Scientist: The target is a TrpR-family protein, YerC/YecD, from Coriobacteriales, or possibly one domain of it. The site is a mostly helical patch in its C-terminal half.

Target sequence: MNIEKMFERPDVEQLVHAFSLLENEDDIKTFLTDLCTPREVCDFAQRLQVARYLDEGEPYVEVQARTGASSTTVSRVSKALNGEYGGYRRVLVRFGDDV

Starting minibinder: MTPEQEKGFLAYQQSNAEFFVKAQRDFYEALANGEVSGDEAEMYAEMFKDYDGLTDEQRVELFKLKTPEDRESFLKYIAQ

Colleague: Every structure and binding effect here is a model's prediction, presumably a reasonable guess, and none is measured. Each trial is compared with the parent, the best design so far.

Scientist: What does Glu46Gly, in the binder's second helix, do?

Colleague: It is inferior by the score. Glu46 has no steady target contact, and glycine only grazes the target's Lys79. Glycine's flexibility may weaken the helix. The parent stays.

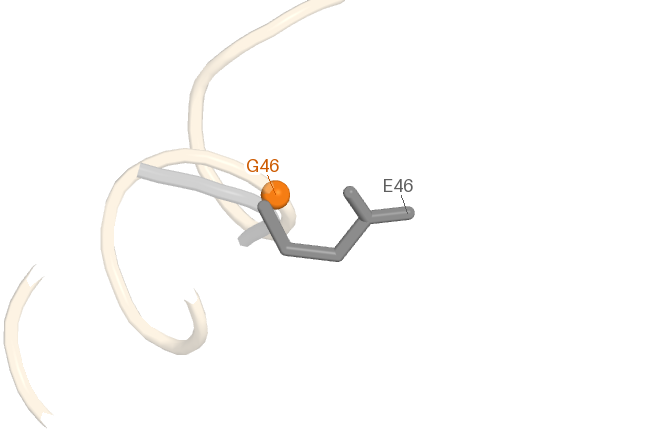
Glu46Gly has no target residue near enough to draw; close-ups show old side chains gray, new ones orange and target residues blue. In every panel, a dashed line is a polar contact in that particular model; only those that persist from model to model count as bonds in the text.

Scientist: And Tyr44Asn, in the same helix?

Colleague: That is superior by the score and joins the parent. Tyrosine rests against the target's Thr72 and Arg76. Asparagine keeps the Thr72 contact and hydrogen-bonds to Arg76, while the binder's Phe48 now reaches Thr72. A compact polar group probably suits the arginine better than a bulky ring.

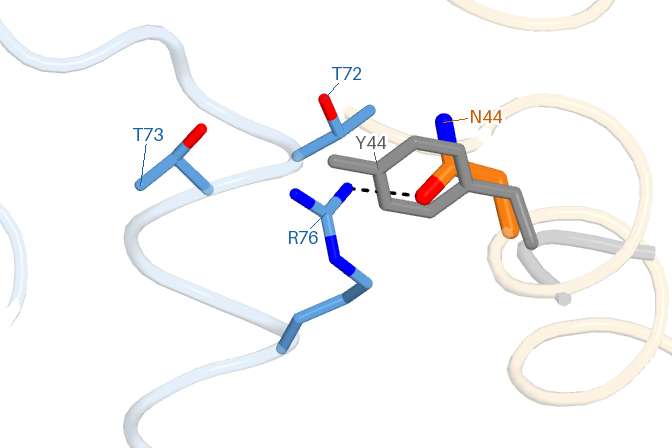
Tyr44Asn with target Thr72, Thr73 and Arg76.

Scientist: How about Phe19Leu, in the first helix?

Colleague: By the score, it is far inferior. Phe19 nestles among the target's Tyr60, Val61, Gln64, Ser71 and Val74. With leucine, no reliable binding mode emerges, suggesting that this surface needs a broad, flat ring.

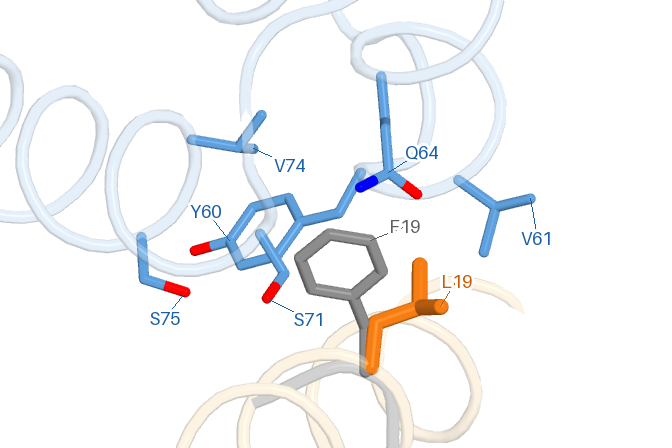
Phe19Leu on the parent's pose, near target Tyr60, Val61 and Val74.

Scientist: What about Phe48Trp, in the second helix?

Colleague: The swap is far inferior by the score. Both rings lean on the target's Thr72, so the contacts don't explain it. Perhaps this position demands a precise shape.

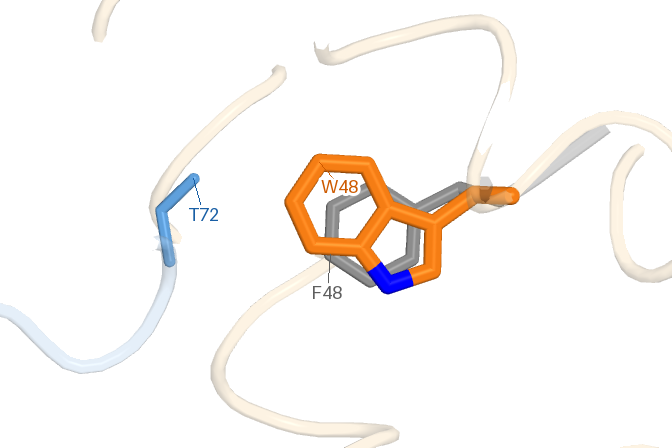
Phe48Trp beside target Thr72.

Scientist: And Tyr12Asn, in the first helix?

Colleague: The two are about level by the score, and the parent stays. Tyrosine lies against Pro59 in a target loop, while asparagine just brushes Gly57 and Pro59. The ring seems dispensable here.

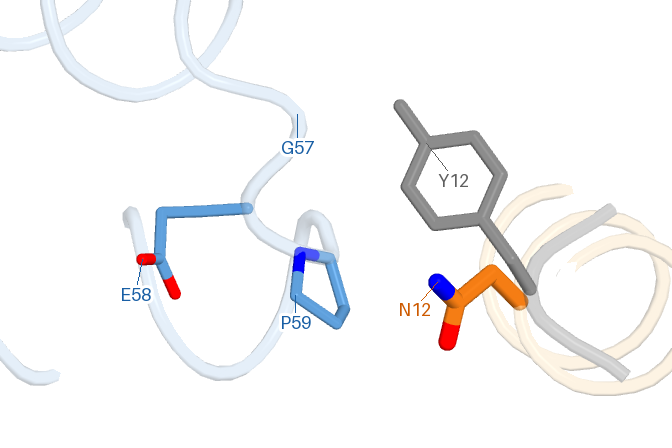
Tyr12Asn with target Gly57, Glu58 and Pro59.

Scientist: What happens with Phe48Lys?

Colleague: It comes out far inferior by the score. A flexible, charged chain replaces the ring against the target's Thr72, and the binder's placement becomes uncertain. Lysine presumably cannot reproduce the ring's packing.

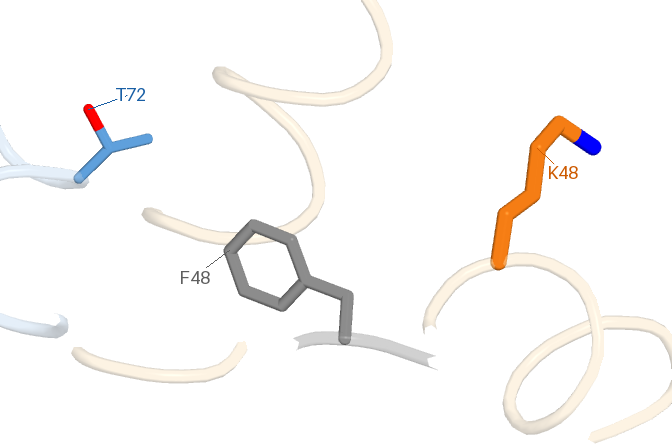
Phe48Lys on the parent's pose, beside target Thr72.

Scientist: And Asn16Leu, in the first helix?

Colleague: That is far inferior by the score. Asn16 sits against the target's Tyr60 and hydrogen-bonds to its backbone. Leucine's side chain cannot form that bond, which may be why no dependable pose appears.

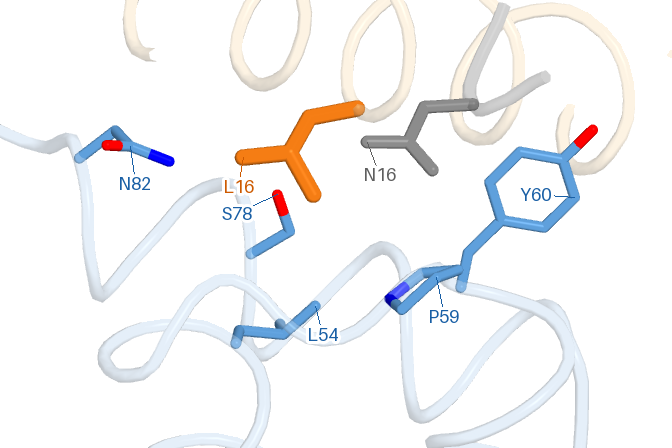
Asn16Leu near target Pro59 and Tyr60.

Scientist: How does Phe63Lys, in the third helix, fare?

Colleague: By the score it is far inferior. Phe63 also presses on the target's Tyr60, and with lysine the model cannot settle on a complex. Losing a nonpolar, aromatic partner for Tyr60 is a plausible cause.

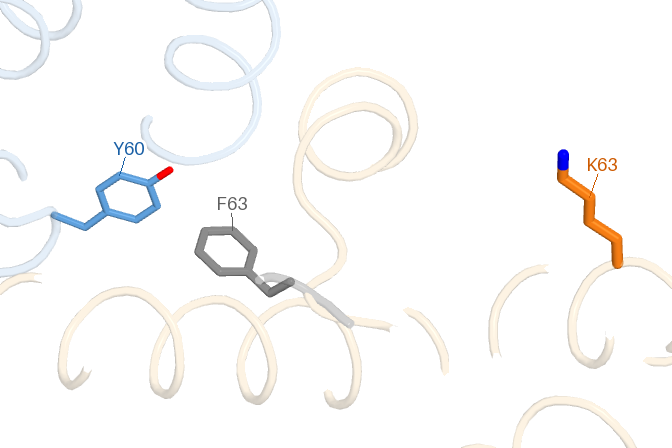
Phe63Lys on the parent's pose, beside target Tyr60.

Scientist: What of Met47Tyr, in the second helix?

Colleague: This variant is far inferior by the score. Methionine lies across the target's Ser75 and Arg76. Tyrosine keeps both, reaches Lys79 and hydrogen-bonds to the Ser75 backbone, but the binder's Phe20 loses its contact with Ser75. The rigid ring may fit poorly where methionine can bend.

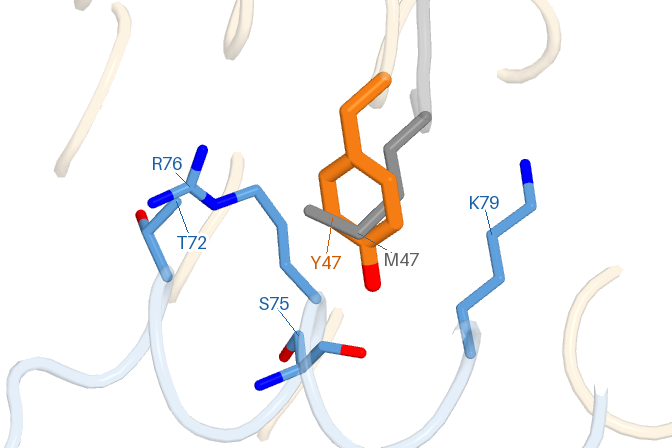
Met47Tyr with target Ser75, Arg76 and Lys79.

Scientist: And Asn16Thr?

Colleague: It is far inferior to the parent by the score, and leaves the docking unresolved. Threonine is polar, but shorter and branched near the backbone. Asparagine's bond to the target's Tyr60 backbone probably depends on the amide's reach and geometry.

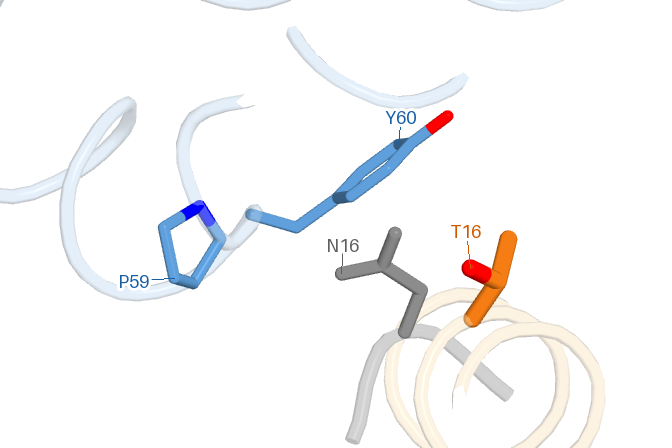
Asn16Thr with target Pro59 and Tyr60.

Scientist: What does Phe19Arg do?

Colleague: The result is far inferior by the score. The ring's packing around the target's Tyr60, Val61 and Val74 gives way to an uncertain pose. Arginine has a flat tip, but burying its charge there would likely be costly.

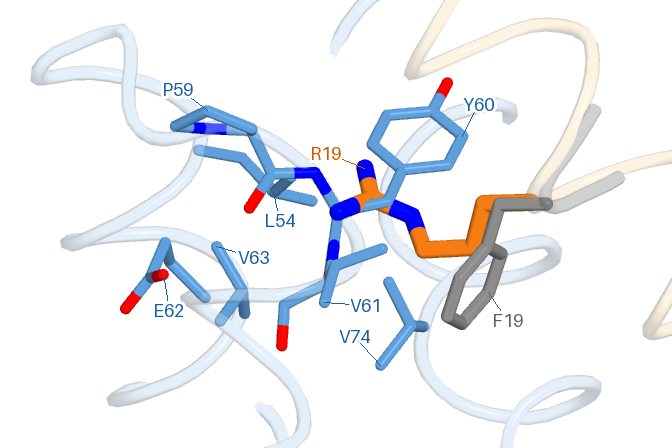
Phe19Arg on the parent's pose, near target Tyr60, Val61 and Val74.

Scientist: How about Glu40Val, in the second helix?

Colleague: By the score, that is far inferior. Glu40 only skims the target's Arg76, yet the valine variant has no convincing placement. So light a contact explains little, though attraction between the opposite charges could matter.

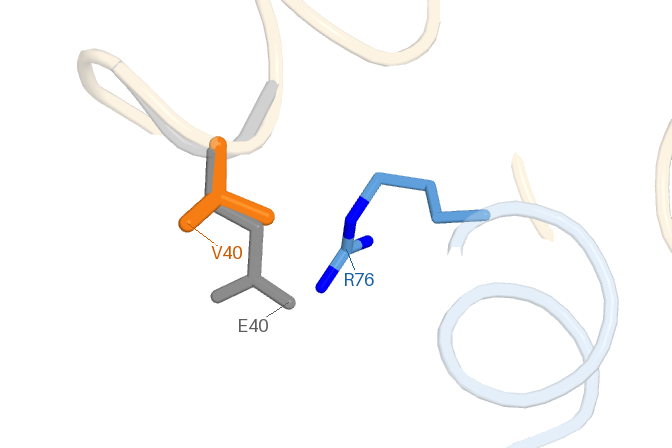
Glu40Val on the parent's pose, near target Arg76.

Scientist: And Ala23Gly, in the first helix?

Colleague: It is roughly even by the score, so the parent stays. Alanine touches the target's Ser71, whereas glycine's backbone hydrogen-bonds to Thr72. The binder's Tyr12 gains a hydrogen bond to the Gly57 backbone, and its Phe20 gains a backbone bond to Ser75 and meets Ser78. Meanwhile, binder Asn44 and Phe48 leave Thr72, and Met47 leaves Ser75. The gains and losses apparently cancel.

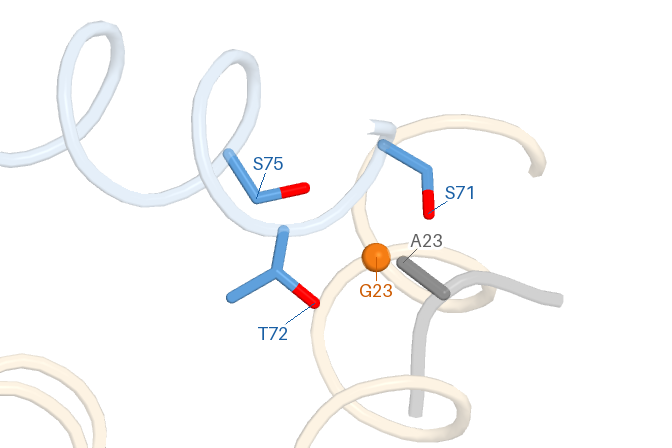
Ala23Gly with target Ser71, Thr72 and Ser75.

Scientist: What happens with Phe19Lys?

Colleague: It is far inferior by the score, with no trustworthy pose. Like leucine and arginine, lysine seems unable to replace the ring among the target's Tyr60, Val61 and Val74, and it brings a charge to that nonpolar patch.

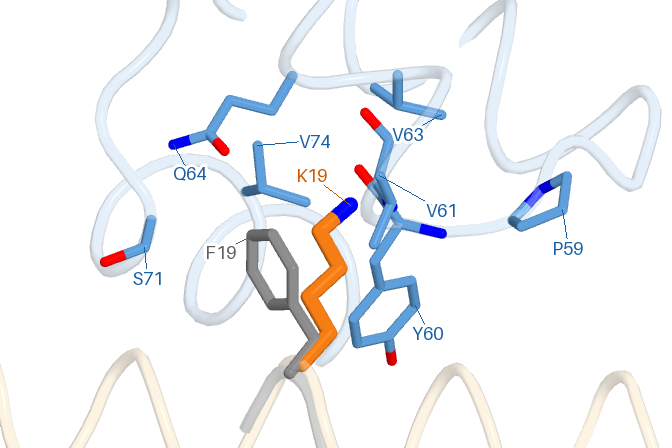
Phe19Lys on the parent's pose, near target Tyr60, Val61 and Val74.

Scientist: And Met47Leu?

Colleague: That is inferior by the score, though less so than tyrosine. Leucine keeps methionine's contacts with the target's Ser75 and Arg76 and adds Lys79, so lost contacts are not the explanation. An unbranched, pliable chain may simply fit better.

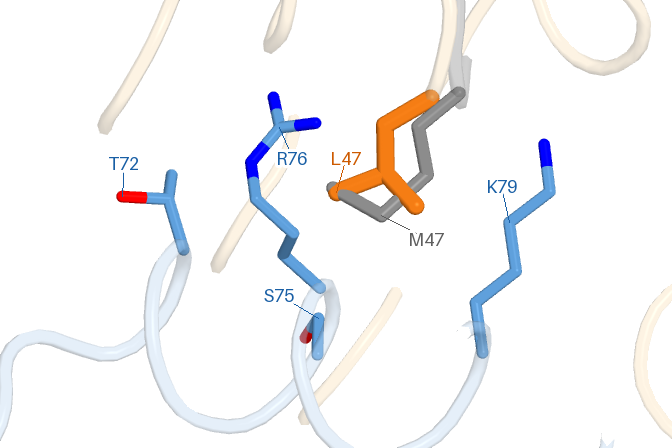
Met47Leu with target Ser75, Arg76 and Lys79.

Scientist: What about Glu40Asn?

Colleague: The swap is far inferior by the score. Glutamate's faint contact with the target's Arg76 gives way to an ill-defined complex. Both asparagine and valine remove the negative charge and favor helices less than glutamate does, so either property could be responsible.

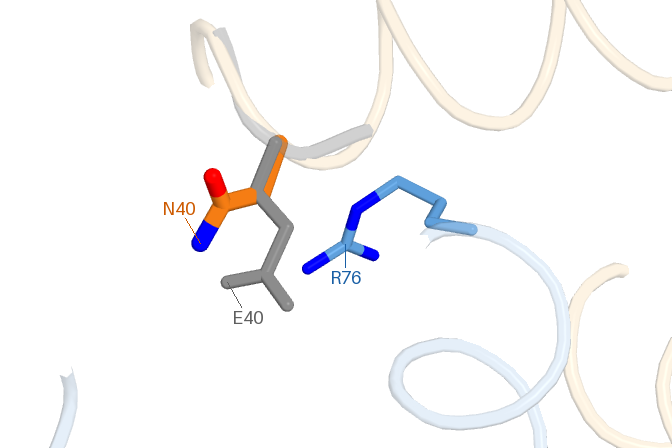
Glu40Asn on the parent's pose, near target Arg76.

Scientist: How does Phe48Leu fare?

Colleague: By the score it is far inferior, and its pose is unreliable. Being hydrophobic is apparently not enough. Phenylalanine's contact with the target's Thr72 disappears without penalty in the Ala23Gly variant, so the ring may matter mainly for the binder's own packing.

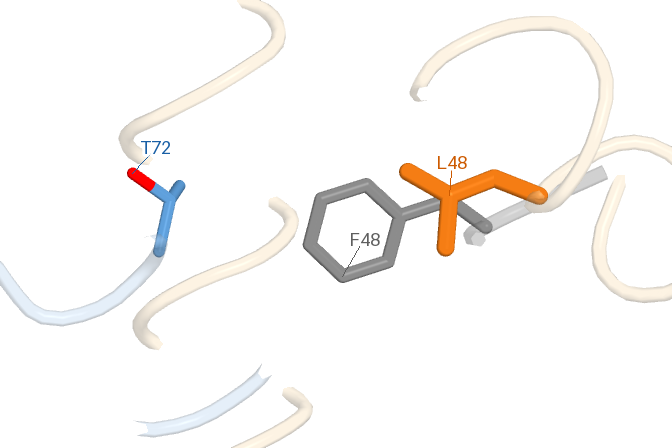
Phe48Leu on the parent's pose, beside target Thr72.

Scientist: And Asp70Leu, in the fourth helix?

Colleague: It is superior by the score and is carried forward. Aspartate has no lasting target contact, and leucine only lightly touches Tyr60. Elsewhere, the binder's Tyr12 and Lys76 hydrogen-bond to the backbones of the target's Gly57 and Asp55, respectively, and its Glu69 meets Asn82. Binder Asn44 and Phe48 let go of Thr72. Replacing a charge near Tyr60 with a nonpolar, helix-favoring residue may help this helix settle against the target.

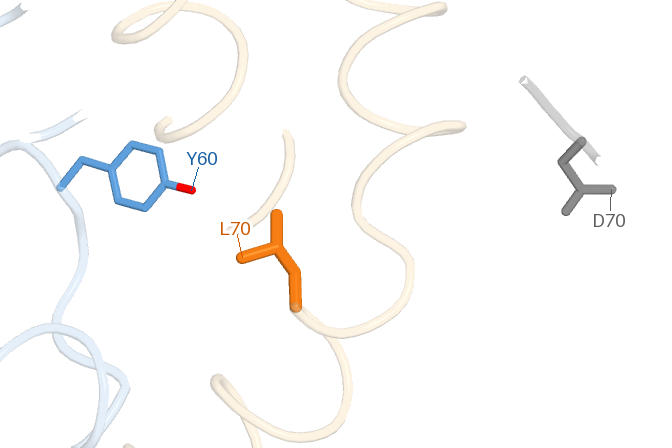
Asp70Leu beside target Tyr60, with the old binder laid onto the new pose.

Scientist: Which design is best overall?

Colleague: The one combining Tyr44Asn and Asp70Leu. It is far superior to the start by the score, and its interface is confidently predicted.

Final sequence: MTPEQEKGFLAYQQSNAEFFVKAQRDFYEALANGEVSGDEAEMNAEMFKDYDGLTDEQRVELFKLKTPELRESFLKYIAQ

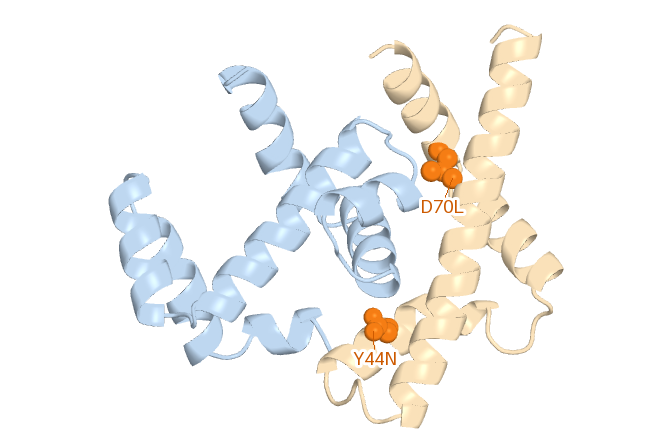
The final complex, with the target pale blue, the binder pale orange and the side chains changed from the start as orange spheres.

Scientist: So what does this target want from a binder?

Colleague: The predictions favor an interface built around the target's Tyr60. The binder supplies Phe19 for the patch that includes Val61 and Val74, Asn16 for the Tyr60 backbone, Phe63 as an aromatic neighbor and a nonpolar Leu70 nearby.

Around the target's Ser75 and Arg76, they favor a flexible Met47, a compact hydrogen-bonding Asn44 and an acidic Glu40. Phe48 seems needed for its shape. The binder's Lys76 also forms a salt bridge with the target's Asp55, though it sits near the like-charged Arg89 and no swap tests it.

Binder positions 12 and 23 tolerate the smaller residues tried. The predictions argue against charged replacements for the phenylalanines at 19, 48 and 63, leucine at 19 or 48, extra bulk at 48, rigid or branched chains at 47, and glycine at 46. They also warn against judging a swap by its added contacts, since the fit of the whole binder appears to matter more.